Substitutions in an antibody Fv against an actinomycete STAS domain protein

The target is a STAS domain-containing protein from Actinomycetes.

Target sequence: MSFAVTALPAIAGHRWVCVEGTVDASTAGDVRSVLDGALRPPTRRLTIDLSRARVTDPAGRRCLADMTARAEALGIETSVVDPGRSLPGHAVATPPEPAAASAELALA

Starting Fv, with heavy (HC) and light (LC) chains each numbered sequentially: VH: QVQLQQSGPELVRPGVSVKISCKGSGHTSDAEIIHWVRQSHVKSLEWIGVIDTEFGITNYNQRFKGKATMTVDKSSSTAYLELARLTSEDSAIYYCSRRETTLDEYTRYWGQGTTLTVSS VL: DIMLTQSPLSLPVSLGDQASISCRSSQGLLSSNGSYSLEWYLQKPGQSPKLLIYKASNRASGVPDRFSGSGSGTDFILKISRVEAEDLGVYYCFQSFGRQSTFGGGTKLEIK

A model of the two together, with the target as the first chain:
Amino acid sequence: MSFAVTALPAIAGHRWVCVEGTVDASTAGDVRSVLDGALRPPTRRLTIDLSRARVTDPAGRRCLADMTARAEALGIETSVVDPGRSLPGHAVATPPEPAAASAELALA
Amino acid sequence: QVQLQQSGPELVRPGVSVKISCKGSGHTSDAEIIHWVRQSHVKSLEWIGVIDTEFGITNYNQRFKGKATMTVDKSSSTAYLELARLTSEDSAIYYCSRRETTLDEYTRYWGQGTTLTVSS
Amino acid sequence: DIMLTQSPLSLPVSLGDQASISCRSSQGLLSSNGSYSLEWYLQKPGQSPKLLIYKASNRASGVPDRFSGSGSGTDFILKISRVEAEDLGVYYCFQSFGRQSTFGGGTKLEIK
């Protein structure tokens, strides 16, 4: 599995950051760099999507915890999509509705 | 030990600007967030704003936009608060505060305060 | 702005008493991550404020267990189970919900 981290454009002040692959000491810098850009105006709300990510060591967990704490201190409403519970003690956003996966026949 | 050393007291006339410094010592390897807060002799504490020292990203109290400017110098671990067009209402003690958060610990450090007196 | 109203303004106590200090917010402080963006500070005379409680109920590092925070929604309470001389000073609540943080007006804890 290749590693990727992508910040989507802000829509109505909401920015979505998607992480794919393993977050560890070797990839934490890339995550931090993307989140630096994601913390700037016009972002008022940040979602960090870990649904396709694994957070496998303390360095990865610390990176994400530090970045969420930084976002919150800047007044950015922050949530984390973490269905695998990689970040202990944090609120977990409800996973996306699976109805999108079955849409191939819904509107034809 | 994280310590925050602020610049000394200021006595100034109305209409001028002043720049207060807040220099950190100890470690600075984690993400660091500096809050600026003031306290007048009869009022509660007032939040001025917050700055991310790594990237210089700011969030100001709307009451202080145009009055306050927060900056950092990463090379010297020094944060600055500049206050413009001073009036007697700006006389207060100004504090910087820095939060350190680790997985094991939640701690906040404060500077000693900088007394600003604006008098005619 | 979110207003924080503290009561009482002054709380005279004897050493060893239990003390309770209230902070009422003009709106809810529950963040999307399930925590309350409410902190408590103590400022002793001639000193900078010191963090006691974060996220409404968690004690900061080095804060004695006689301090406890509670509350939900808009109503928050700081309790001191047995007041000691070192606890005297002014207590402030602080909210960091959204982009416009504010402090309460303060509650002075003092000897009768």

Every structure and binding outcome described here is a computational prediction, not a measurement.

Variant 1. HC D30E + A31I changes CDR-H1, where Asp30 sits near the like-charged target Asp66 and Ala31 packs against target Arg70. The pair is expected to make little difference. Glu30 finds no steady partner and Ile31 still rests on Arg70, so the longer side chains seem to add little. The starting design remains the incumbent.

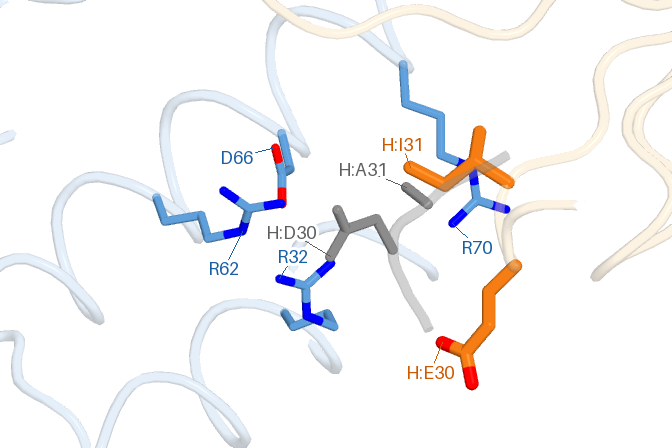
HC D30E + A31I near target Arg32, Arg62, Asp66 and Arg70, with old side chains gray, new ones orange and target residues blue. Throughout, dashed lines are the polar contacts of just the one model drawn; the text counts only contacts that most of the models share.

Variant 2. In HC I57K + LC R99Y, the outgoing CDR-H2 isoleucine lies against target Leu39, Arg40 and Leu74. The CDR-L3 arginine hydrogen-bonds to the backbone of target Thr43 and touches Gly75. The combination is expected to hurt and is dropped. No reliable binding pose emerges. A lysine between two leucines and an arginine is a plausible cause, though the substitutions are not separated here.

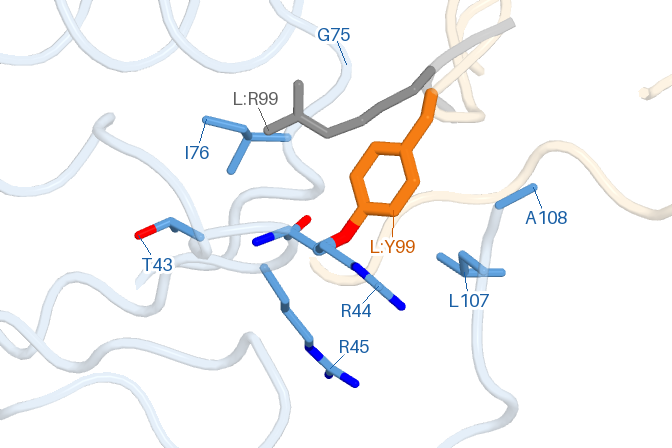
LC R99Y with target Thr43, Arg44, Gly75 and Ile76.

Variant 3. The substitutions are HC D30T + I33V + F55L + LC N33S. On the target, HC Asp30 neighbors Asp66, Ile33 covers Arg70, Ala73 and Leu74, and Phe55 meets Asp36 and Arg70, while LC Asn33 hydrogen-bonds to Glu72. Predicted binding stays about level, and the incumbent stands. Thr30 has no steady contact, Val33 and Leu55 both lose Arg70, and Ser33 only brushes target Thr78 and Ala91. Relief of charge repulsion may offset the lost contacts.

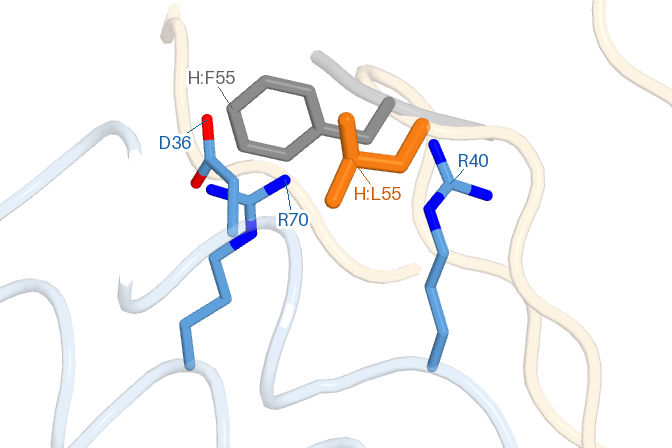
HC F55L with target Asp36, Arg40 and Arg70.

Variant 4. HC I33V + T101I shortens the isoleucine over target Arg70, Ala73 and Leu74 and replaces a CDR-H3 threonine that grazes target Arg62 and Asp66. This is expected to help, and it becomes the incumbent. Val33 keeps only Ala73, while Ile101 packs on target Ala69 and Arg70. HC Glu54 gains a salt bridge to target Arg32, and LC Asn33 loses its bond to Glu72. Nonpolar coverage of the helix probably contributes, but neither substitution is tested alone.

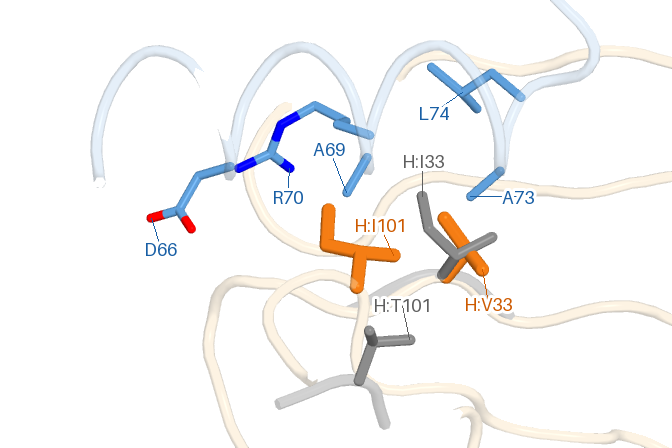
HC I33V + T101I with target Ala69, Arg70, Ala73 and Leu74, the old binder laid onto the new pose.

Variant 5. HC T102K alters a CDR-H3 threonine with no steady target contact. The lysine is expected to hurt and is not kept. It finds no partner either, so contacts do not explain the result. Positive charge may be unwelcome near this arginine-bearing helix.

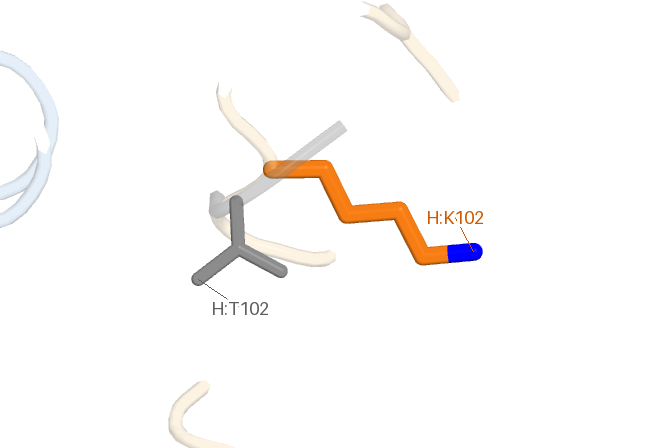
HC T102K, the old binder laid onto the new pose, with no target residue close enough to draw.

Variant 6. HC V33H + V50Y puts rings in place of two valines that pack on target Ala73 and Leu74, respectively. The change is expected to hurt badly, so the valines stay. The complex cannot be placed with confidence, perhaps because the rings crowd the helix that the small side chains accommodate.

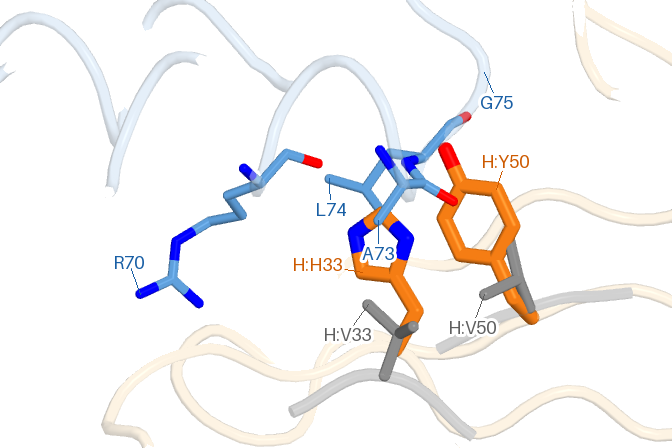
HC V33H + V50Y laid onto the earlier pose, with target Arg70, Ala73, Leu74 and Gly75.

Variant 7. HC I57L + LC N33R replaces the isoleucine against target Leu39, Arg40 and Leu74, and a CDR-L1 asparagine that now just skims target Thr78 and Ala91. Together they are expected to hurt, and both are discarded. Leu57 retains all three partners, and Arg33 adds a hydrogen bond to target Thr68 and a salt bridge to Glu72. Attractive new contacts do not guarantee a better prediction.

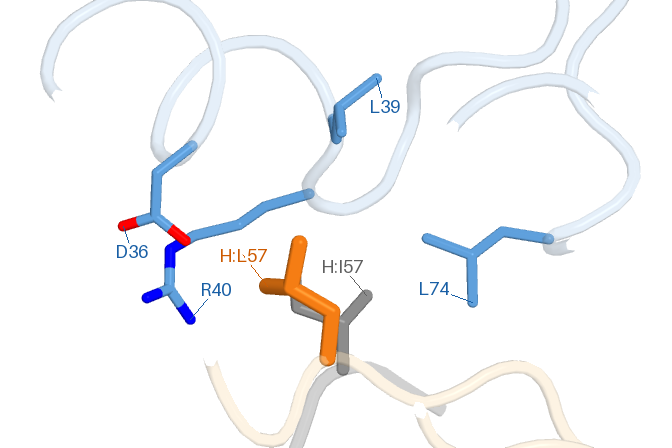
HC I57L with target Asp36, Leu39, Arg40 and Leu74.

Variant 8. HC I57L now comes alone, at the same site on target Leu39, Arg40 and Leu74. It too is expected to hurt, and Ile57 stays. The leucine touches the same residues, while HC Asp52 loses packing on target Arg70 and HC Asn59 gains some on Leu74. Isoleucine's branching may fit better, and this substitution could account for the previous result.

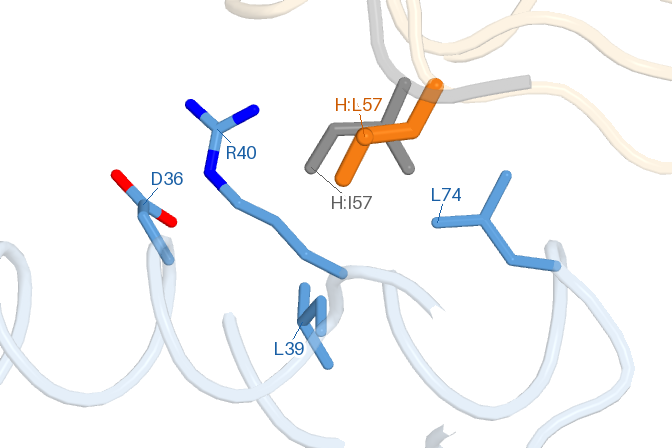
HC I57L as a single substitution, with target Asp36, Leu39, Arg40 and Leu74.

Variant 9. HC V50S + I101Q makes two nonpolar residues polar: Val50 on target Leu74, and Ile101 on target Ala69 and Arg70. The expected effect is about neutral, leaving the incumbent in place. Ser50 hardly reaches Leu74 and Gln101 keeps only Ala69. Neighbors may compensate, as HC Ala31 picks up Arg70, Val33 picks up Leu74, and His35 hydrogen-bonds to the Ala73 backbone.

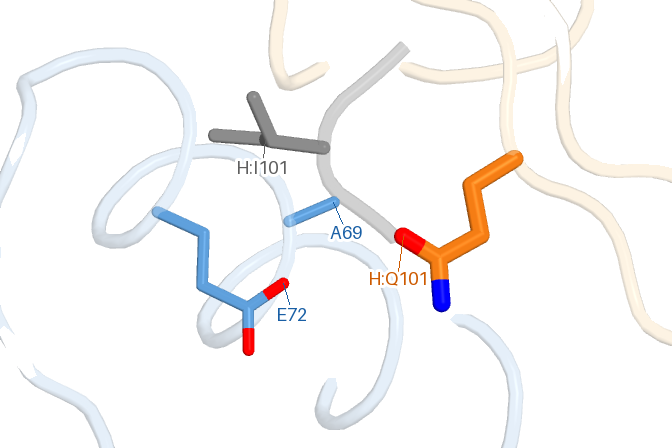
HC I101Q with target Ala69 and Glu72, the old binder laid onto the new pose.

Variant 10. Next is HC H35F + T58P + I101W + LC S32T. HC His35 and Thr58 lightly touch target Ala73 and Pro41, respectively, and Ile101 packs on Ala69 and Arg70. LC Ser32 grazes target Arg45 and the Glu77 to Ser79 strand. This set is expected to hurt severely and is rejected. No dependable pose is found. Aromatic bulk at the helix or a proline distorting CDR-H2 could be responsible.

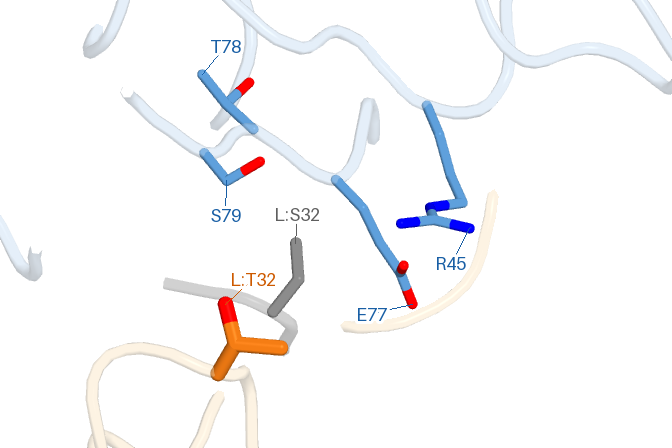
LC S32T laid onto the earlier pose, with target Arg45, Glu77, Thr78 and Ser79.

Variant 11. LC R99Y replaces an arginine that bonds to the target Thr43 backbone and packs on Arg44 and Ile76. On its own it is expected to help, and it is carried forward. Tyr99 packs on Arg44, and HC Ile101 gains target Ala73, although HC Asp52 loses packing on Arg70. A neutral ring probably suits Arg44 better than a second positive charge. This casts suspicion on I57K in variant 2, though the background differed.

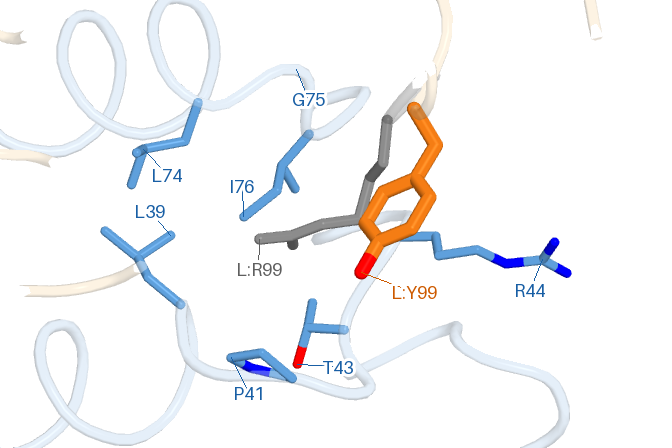
LC R99Y with target Thr43, Arg44, Gly75 and Ile76.

Variant 12. The substitutions are HC F55L + T102Y + LC N33S + S35N. HC Phe55 packs on target Asp36, Met67 and Arg70, with a backbone hydrogen bond to Arg40. LC Asn33 brushes target Glu72, Gly89 and His90, while HC Thr102 and LC Ser35 have no steady partners. The four are expected to help and enter the incumbent. Tyr102 packs on target Asp66 and hydrogen-bonds to Arg70, and LC Ser33 and Ser32 bond to target Glu72 and Thr78, respectively. Leu55 keeps only Asp36, and Asn35 makes no lasting contact. The tyrosine's reach is a likely contributor, but is not isolated.

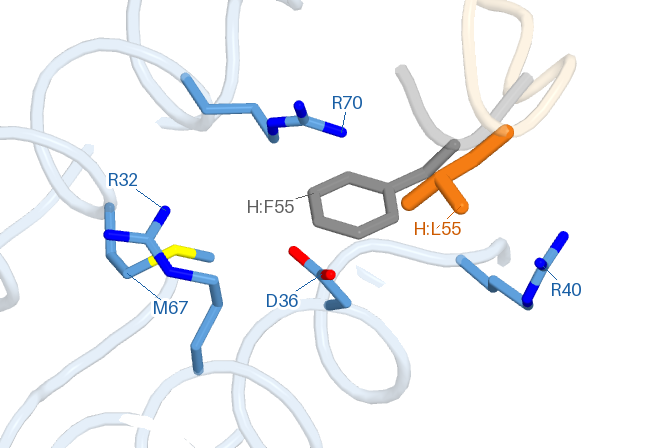
HC F55L with target Asp36, Arg40, Met67 and Arg70.

Variant 13. HC R108A trims a CDR-H3 arginine that makes no steady target contact. Removing it is expected to hurt, so it is retained. Ala108 is also out of contact, but HC Ile101 loses target Ala69, suggesting that the arginine supports the loop's shape.

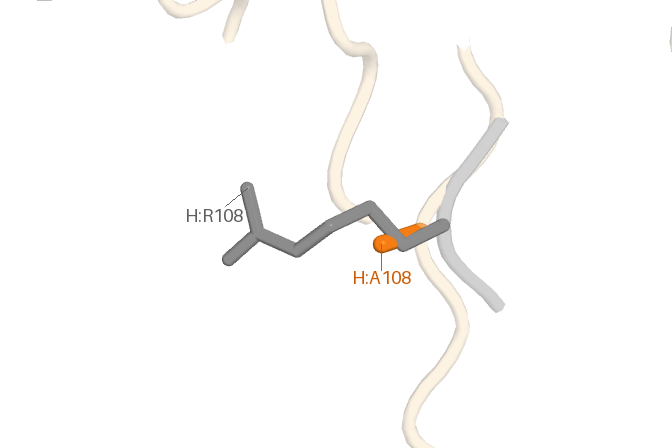
HC R108A, with no target residue close enough to draw.

Variant 14. HC T58I + LC S101M changes a threonine at the edge of target Pro41 and a CDR-L3 serine with no steady partner. The pair is expected to help and becomes the incumbent. Ile58 still only grazes Pro41, whereas Met101 reaches target Leu74 and LC Tyr99 gains Ile76. Fuller burial of these nonpolar residues is a likely reason, though credit cannot be divided.

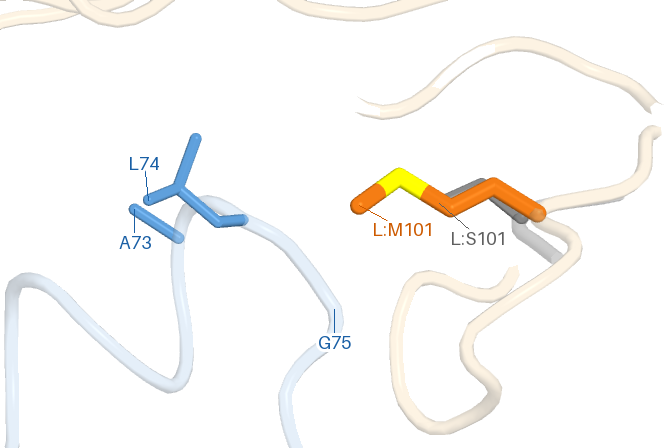
LC S101M with target Ala73, Leu74 and Gly75.

Variant 15. LC F97L + Y99S removes two CDR-L3 rings. Phe97 skims target Gly75 and Glu77, while Tyr99 packs on Arg44 and Ile76 and shares a backbone hydrogen bond with Gly75. Little change is expected, and the incumbent holds. Leu97 has no steady contact, and Ser99 keeps just the backbone bond. HC Tyr102 gains target Met67, but contacts with Ala73, Arg70 and Leu74 are lost elsewhere. The contacts leave this tolerance unexplained, although shedding the charge at LC 99 may matter more than having a ring.

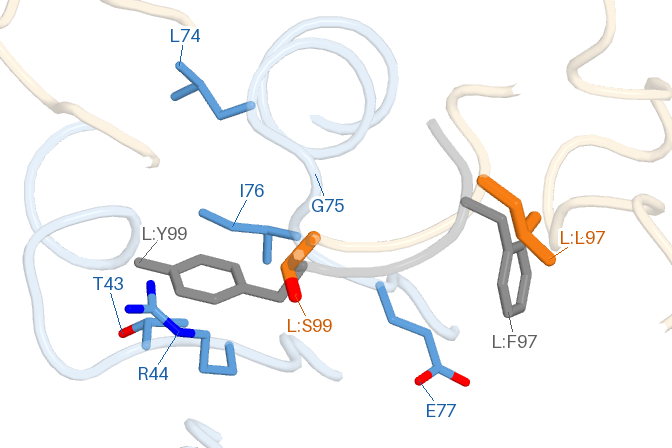
LC F97L + Y99S with target Arg44, Gly75, Ile76 and Glu77.

The best design is variant 14, with a confident modelled interface and far better predicted binding than the start. It carries HC I33V + F55L + T58I + T101I + T102Y and LC N33S + S35N + R99Y + S101M.

Final sequence: VH: QVQLQQSGPELVRPGVSVKISCKGSGHTSDAEVIHWVRQSHVKSLEWIGVIDTELGIINYNQRFKGKATMTVDKSSSTAYLELARLTSEDSAIYYCSRREIYLDEYTRYWGQGTTLTVSS VL: DIMLTQSPLSLPVSLGDQASISCRSSQGLLSSSGNYSLEWYLQKPGQSPKLLIYKASNRASGVPDRFSGSGSGTDFILKISRVEAEDLGVYYCFQSFGYQMTFGGGTKLEIK

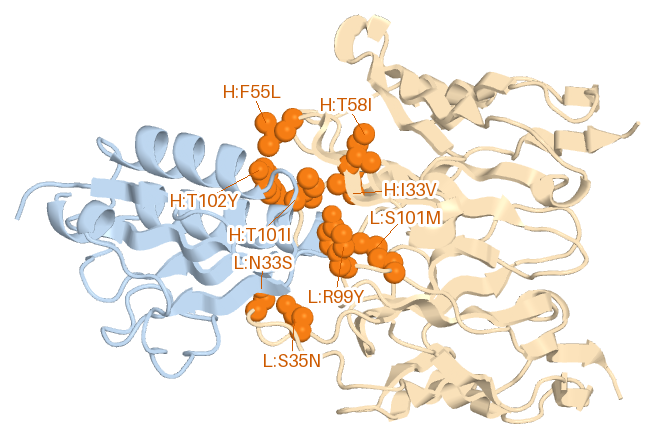
The whole final complex, with the target pale blue, the binder pale orange and side chains that differ from the start as orange spheres.

The predictions favor nonpolar coverage of the target helix at Ala69, Ala73 and Leu74, supplied by HC Val33, Val50, Ile57 and Ile101 and LC Met101. HC 57 prefers isoleucine, whereas HC 50 and 101 tolerate modest polar residues. Target Arg70 is met by the acidic HC Asp52 and Glu54, a hydrogen bond from Tyr102 and packing from Leu55. Around the rim, the models favor small hydrogen-bonding residues at LC 32 and 33 for target Thr78 and Glu72, and an uncharged LC 99 beside target Arg44. They argue against lysine at HC 102 and probably 57, against losing HC Arg108, and against the tested combinations that put aromatic bulk at HC 33, 35, 50 or 101.